An aspartate, flanked along its strand by a serine and an isoleucine, places a negative charge in the binding site on the target, a DUF3024 domain-containing protein from Pseudomonadota. The surrounding surface is mostly strand and mixes acidic, polar and aromatic side chains. The binder is a nanobody. All structures and binding changes described here come from computational assessment of predicted complexes, not from measurement.

Target sequence: MKSRASIPDITSAQLWVVETAVKERFGAGVVEVQVADSDIRLDPADREMTSCPTLYWTDGIAHFVIFKVGDGLYRSQFFYSKREQYGTGRREYDDLAECVSLLLKMEADQRSVRAA

Starting nanobody: QVQLQESGGGLVQAGGSLRLSCTTSGFSDSDIAYSWFRQAPGEEREFVGRIDADTGSTRYADSVKGRFTISRDNAKNTFYLQMNSLKTEDTAVYYCAATRLLFNLRYWGQGTQVTVSS

The two are predicted to dock like this:
Amino acid sequence: MKSRASIPDITSAQLWVVETAVKERFGAGVVEVQVADSDIRLDPADREMTSCPTLYWTDGIAHFVIFKVGDGLYRSQFFYSKREQYGTGRREYDDLAECVSLLLKMEADQRSVRAA
Amino acid sequence: QVQLQESGGGLVQAGGSLRLSCTTSGFSDSDIAYSWFRQAPGEEREFVGRIDADTGSTRYADSVKGRFTISRDNAKNTFYLQMNSLKTEDTAVYYCAATRLLFNLRYWGQGTQVTVSS
């Protein structure tokens, strides 16, 4: 594993922010926000990947990830399968509440298009 | 709920053997790799070995190749690290891990101490 000391773990407050947004969208007790790690190439030119704290959840239809890529810095994706992955239009966020809010909104919009 | 729990750590003399176990739950069978990592005091966590759930294929760090073996018992949802010919350099906290390969998400156990005395 390759981890840089400059990326702090996800704090309880940070987890709470995401859990609250997820609960508001999906309902209490329906979806569990899981804490894991992901190996991310922070700069495309980097030879090494960096182990980043990651928040993950799924409602069985969509899969969501938020990567903590620095102190107070986040990236996000949602996807339906290996071949159907989406970003949110911004590479990085410095506000986790904004990050998760936009991630959920973008997926909700995309989900409506997929059902049509 | 995803959970991993290590057991089997302890004190052992150099040249001895020890077997670690990791009990897993909350994973489907496909696209999972099971791994062992270790961390000595003052060092970064380092890869020890991996077994792919689908193929049984294994890979090891050079420092342990030939001495350590990973295996899995699917019926018990448990994978193992057999450590032979232990050296004092093997002293570390050993962590089991599971990776969802599709999403590259790694989940960790709590760690078990292995101490190799001379």

Residues are numbered sequentially along each chain, not by an antibody scheme. In the starting design, which is the first lead, CDR3 supplies most of the interface. Binder Leu102 rests against target Lys82, Phe103 against His63 and Phe79, and Leu105 against Tyr56. Binder Arg106 pairs its backbone with that of target Asp37 and forms a salt bridge with Asp39. Binder Tyr107 lies across target Gln34 and Ala36, hydrogen bonding to the former, and framework Trp108 hydrogen bonds to target Asp37.

## Variant 1: R100S

The CDR3 replacement R100S is predicted to boost binding. Arg100 only grazes target Gln34, and serine makes no stable contact, so the benefit appears indirect. Binder Val2 gains a backbone hydrogen bond to target Gln34, while binder Asn104 meets target Ser38 and bonds to the Asp39 backbone. Binder Tyr107 loses its hydrogen bond to Gln34. This variant becomes the current lead.

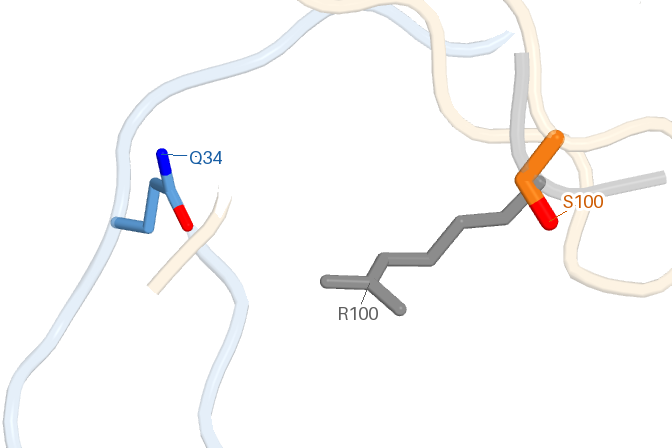
R100S beside target Gln34, with the old side chain gray, the new one orange and target residues blue. Throughout, dashed lines are the polar contacts of just the one model drawn; the text follows the consensus of the predictions, so the two can differ.

## Variant 2: F103L

F103L, also in CDR3, outperforms the current lead in silico. Leucine keeps the contacts of phenylalanine with target His63 and Phe79, while binder Gln1 newly reaches target Glu32 and binder Leu105 reaches target Ala36. A smaller hydrophobic group may let the neighboring residues settle more closely. The replacement is carried forward with R100S.

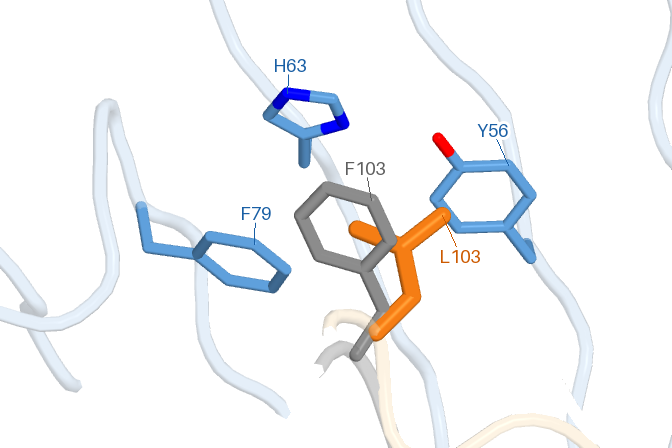
F103L with target Tyr56, His63 and Phe79.

## Variant 3: L105G and Y107L

Together, the CDR3 replacements L105G and Y107L are computed to be strongly unfavorable. Glycine gives up the contacts of Leu105 with target Ala36 and Tyr56 and merely brushes Asp37 and Ser38. Leu107 retains target Gln34 but not Ala36. The binder shifts: its Leu103 trades target Phe79 for Tyr56, and its Gln1 leaves Glu32 and Gln34. Lost nonpolar surface and a more flexible loop may both contribute, and neither replacement is kept.

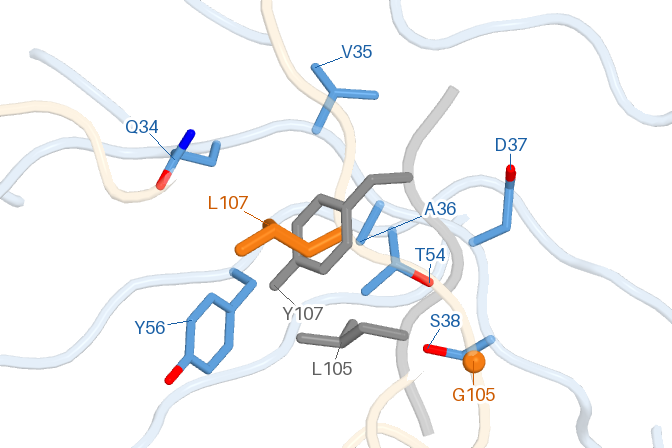
L105G and Y107L with target Gln34, Ala36, Asp37, Ser38 and Tyr56.

## Variant 4: R106Y

The R106Y variant is expected to be a much weaker binder. In the current lead, CDR3 Arg106 lies against target Asp37 and pairs with its backbone, forms the Asp39 salt bridge and hydrogen bonds to Ser51. Tyrosine has no positive charge to offer this acidic patch. The variant cannot be placed reliably on the target, so its contacts are unknown.

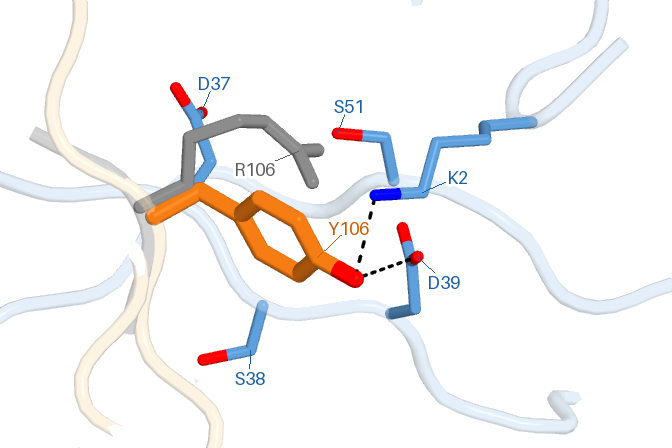
R106Y with target Asp37, Ser38, Asp39 and Ser51.

## Variant 5: Y107S

Y107S is predicted to diminish binding. The tyrosine covers target Gln34 and Ala36, whereas serine hardly reaches Ala36. Serine keeps a hydroxyl group but is probably too short to cover this stretch of strand.

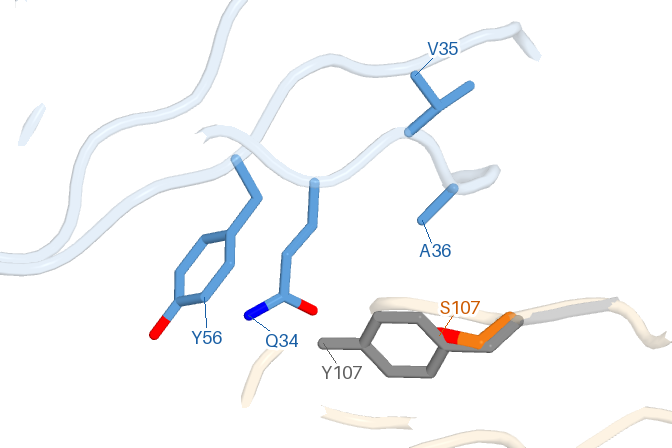
Y107S with target Gln34, Val35, Ala36 and Tyr56.

## Variant 6: Y107L

On its own, Y107L underperforms in silico. Leucine contacts target Gln34 and Ala36 as tyrosine does, but binder Leu105 loses its contact with Ala36. Hydrophobic bulk alone thus seems an incomplete substitute for the flat aromatic ring.

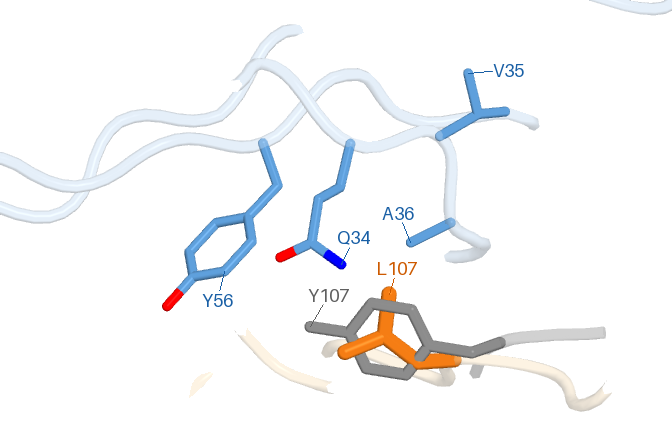
Y107L with target Gln34, Val35, Ala36 and Tyr56.

## Variant 7: R106N

R106N is computed to be highly unfavorable, and no dependable binding geometry emerges. Asparagine can form hydrogen bonds, but it is short and neutral, and presumably cannot reproduce the links from arginine to target Asp39 and Ser51.

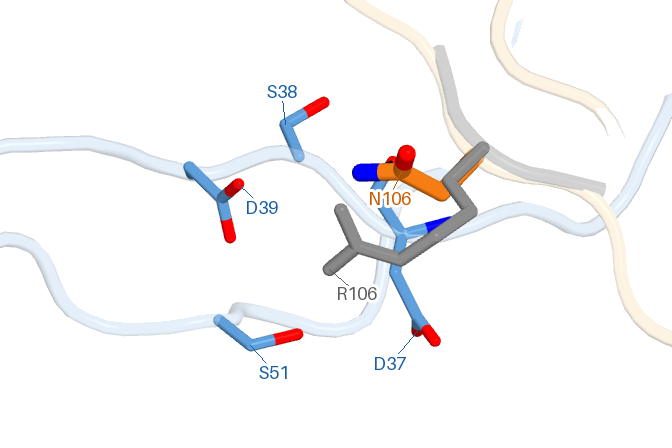
R106N with target Asp37, Ser38, Asp39 and Ser51.

## Variant 8: S30L and L103F

Combining S30L in CDR1 with the reversion L103F is predicted to diminish binding sharply. Binder position 30 makes no lasting target contact as either residue. Phe103 meets target His63 and Phe79 just as leucine does, but binder Asn104 no longer rests on target Ser38, nor binder Leu105 on Ala36. This fits the earlier preference for leucine, although the share due to each replacement is unresolved.

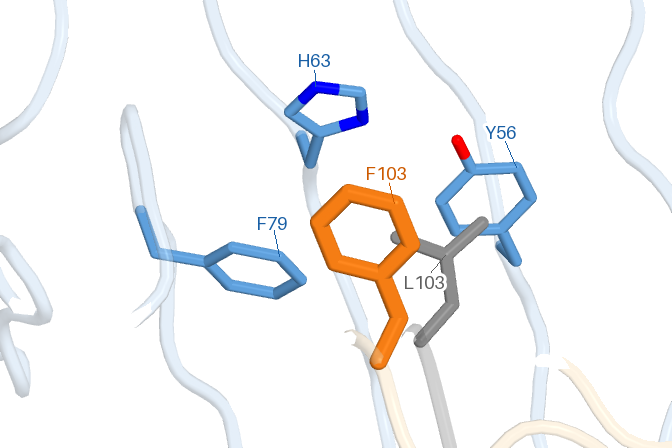
L103F with target Tyr56, His63 and Phe79.

## Variant 9: Y107T

With Y107T, the nanobody is expected to be a weaker binder. Threonine only skims target Gln34 and Ala36, and binder Gln1 also loses contact with Gln34. Like serine and leucine, it lacks the broad ring that appears to suit this surface.

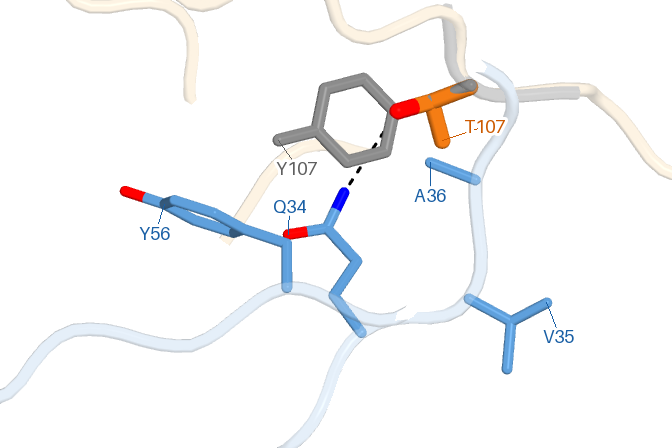
Y107T with target Gln34, Val35, Ala36 and Tyr56.

## Variant 10: L103F and L105V

The pair L103F and L105V underperforms by a wide margin in silico. Phe103 keeps target His63 and Phe79, while the shorter Val105 holds Tyr56 but loses Ala36. A new contact between binder Tyr107 and target Tyr56 evidently does not compensate. Extra bulk at 103 and reduced reach at 105 are both plausible causes.

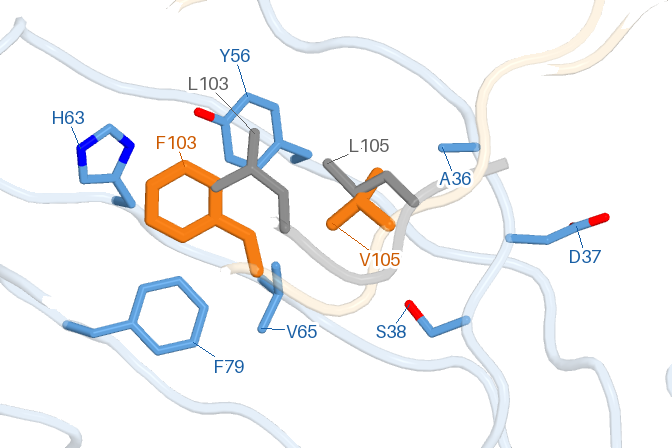
L103F and L105V with target Ala36, Tyr56, His63 and Phe79.

## Variant 11: R106E

The charge reversal R106E is predicted to diminish binding greatly. The complex is too uncertain for contacts to be assigned. In the position arginine occupies, glutamate would forfeit the salt bridge and probably be repelled by target Asp37 and Asp39.

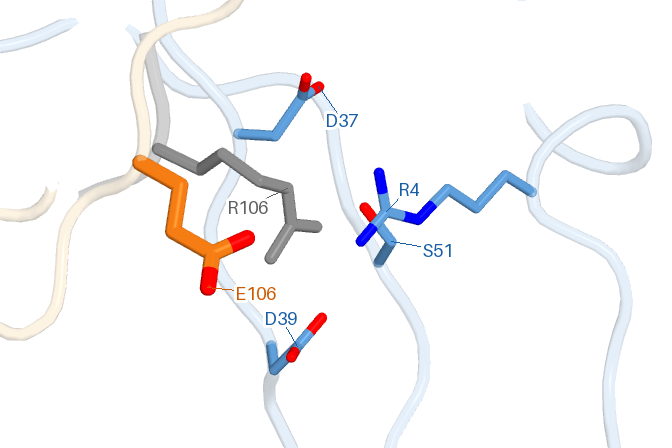
R106E with target Arg4, Asp37, Asp39 and Ser51.

## Variant 12: T58I

T58I, in CDR2, is computed to be roughly neutral. Neither side chain engages the target steadily. Binder Glu44 gains a hydrogen bond to target Ser3 and binder Trp108 settles against Asp37, without evident benefit. The current lead still carries only R100S and F103L.

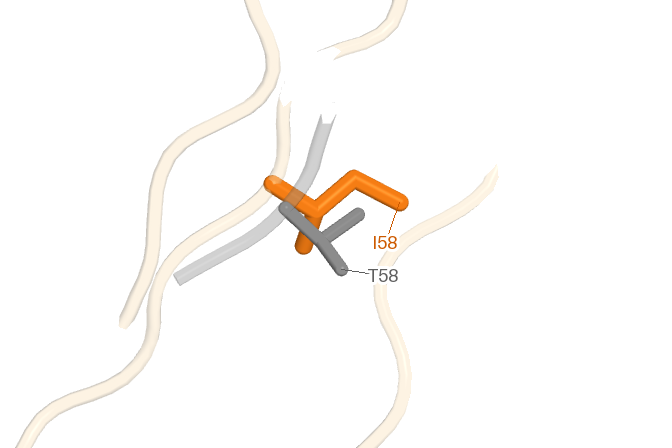
T58I, with no target residue near enough to be drawn.

## Variant 13: I32T and S100R

The variant bearing I32T in CDR1 and the reversion S100R outperforms the current lead in silico. Binder position 32 has no stable target contact before or after, while the restored Arg100, unlike serine, lightly touches target Gln34 and Tyr56. Binder Leu103 gains contact with Tyr56, and binder Tyr107 recovers its hydrogen bond to Gln34 as binder Gln1 and Val2 release that residue.

Because removing Arg100 is favorable in variant 1, either its effect depends on context or Thr32 outweighs its cost. The contacts do not settle which. Both replacements are carried forward.

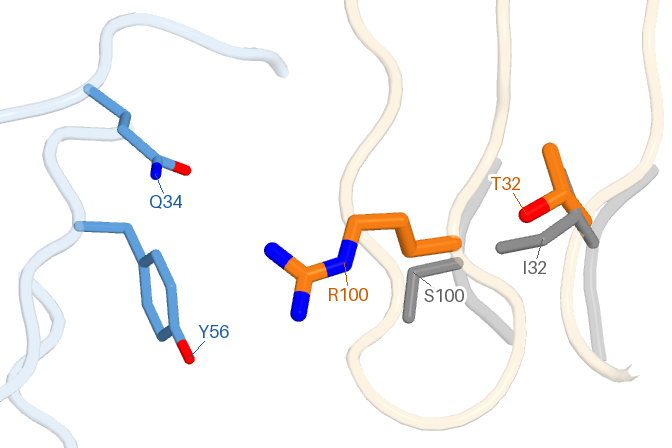
I32T and S100R with target Gln34 and Tyr56.

## Variant 14: S28T

S28T leaves predicted binding essentially unchanged. This CDR1 position has no persistent target contact with or without the added methyl group, and serine is retained.

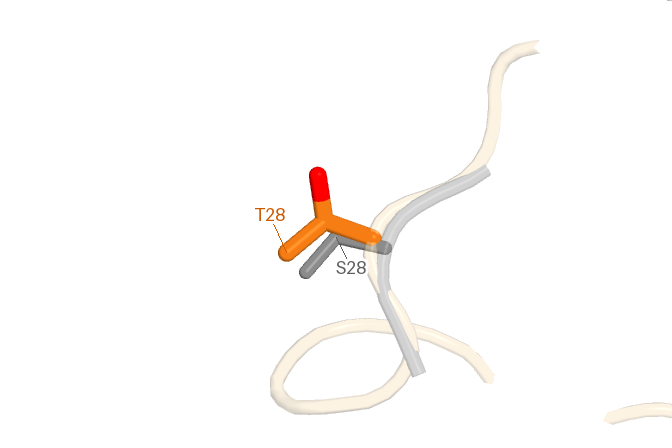
S28T, with no target residue close enough to show.

## Variant 15: S57A

S57A, in CDR2, performs on a par with the current lead in silico. Neither residue holds a contact with the target, which suggests that the hydroxyl is dispensable. The replacement is not adopted.

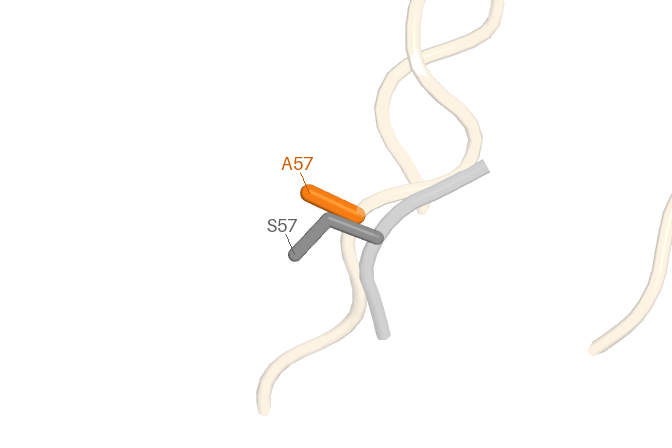
S57A, with no target residue within drawing range.

## Variant 16: R106P

R106P is expected to yield a far weaker binder, and its position on the target cannot be predicted with confidence. Proline removes the charged group that meets target Asp39. It also lacks an amide hydrogen and constrains the backbone, which may disrupt pairing with Asp37.

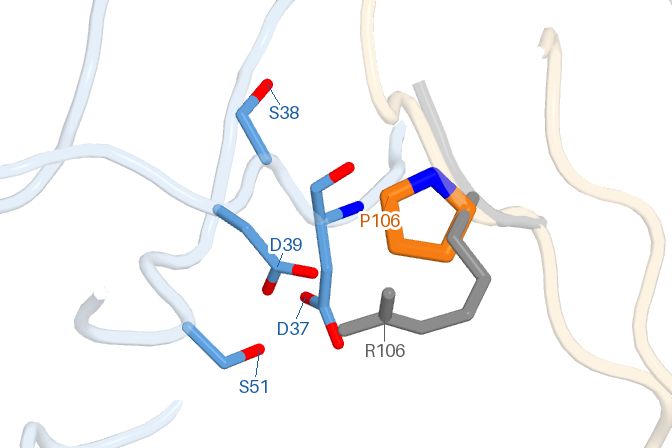
R106P laid onto the earlier design's pose, with target Asp37, Ser38, Asp39 and Ser51.

## Variant 17: R100L and N104R

The CDR3 combination of R100L and N104R is computed to be very unfavorable. Leu100 loses the light contacts with target Gln34 and Tyr56. Asn104 sits against target Ser38, bonds to it through its own backbone and also bonds to the Asp39 backbone, whereas Arg104 lies against target Met49 instead. Losing these hydrogen bonds is a plausible cause, but neither replacement is tested alone, and neither is kept.

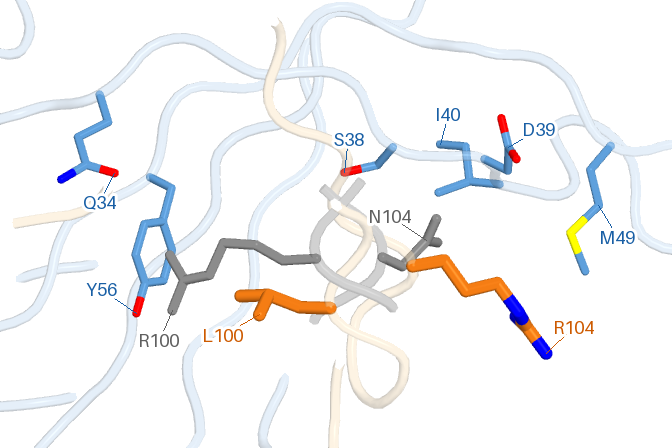
R100L and N104R with target Gln34, Ser38, Asp39, Met49 and Tyr56.

## The final design and the target's preferences

The best design overall is variant 13. It differs from the start only by I32T and F103L, since position 100 returns to arginine. It is expected to be a much stronger binder than the starting nanobody, and its interface is predicted with confidence.

Final nanobody: QVQLQESGGGLVQAGGSLRLSCTTSGFSDSDTAYSWFRQAPGEEREFVGRIDADTGSTRYADSVKGRFTISRDNAKNTFYLQMNSLKTEDTAVYYCAATRLLLNLRYWGQGTQVTVSS

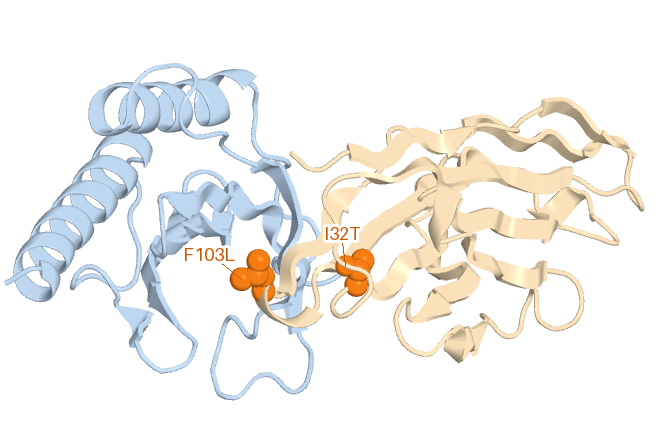
The final complex, with the target pale blue, the binder pale orange and side chains that differ from the start as orange spheres.

The predictions favor a binder whose residues 103 to 108 carry the interface, largely along the target strand from Gln34 to Asp39. The clearest preference is for arginine at binder position 106, whose length and charge suit target Asp39 and Ser51 while its backbone pairs with Asp37. Tyrosine is preferred at 107, covering target Gln34 and Ala36. Leucine is favored over phenylalanine at 103, where it finally rests on target Tyr56 and Phe79. Evidence from paired replacements also supports leucine at 105, against target Ala36, Thr54 and Tyr56, and asparagine at 104, bonded to target Ser38 and Asp39. Binder Gln1 and Trp108 add contacts with target Glu32 and Asp37, respectively, but are never varied.

The predictions disfavor neutral or acidic residues at binder position 106, small or aliphatic residues at 107 and, less certainly, shorter side chains at 105 or arginine at 104. Position 100 shows no consistent preference, and the replacements at 28, 57 and 58, away from the interface, offer no computed gain.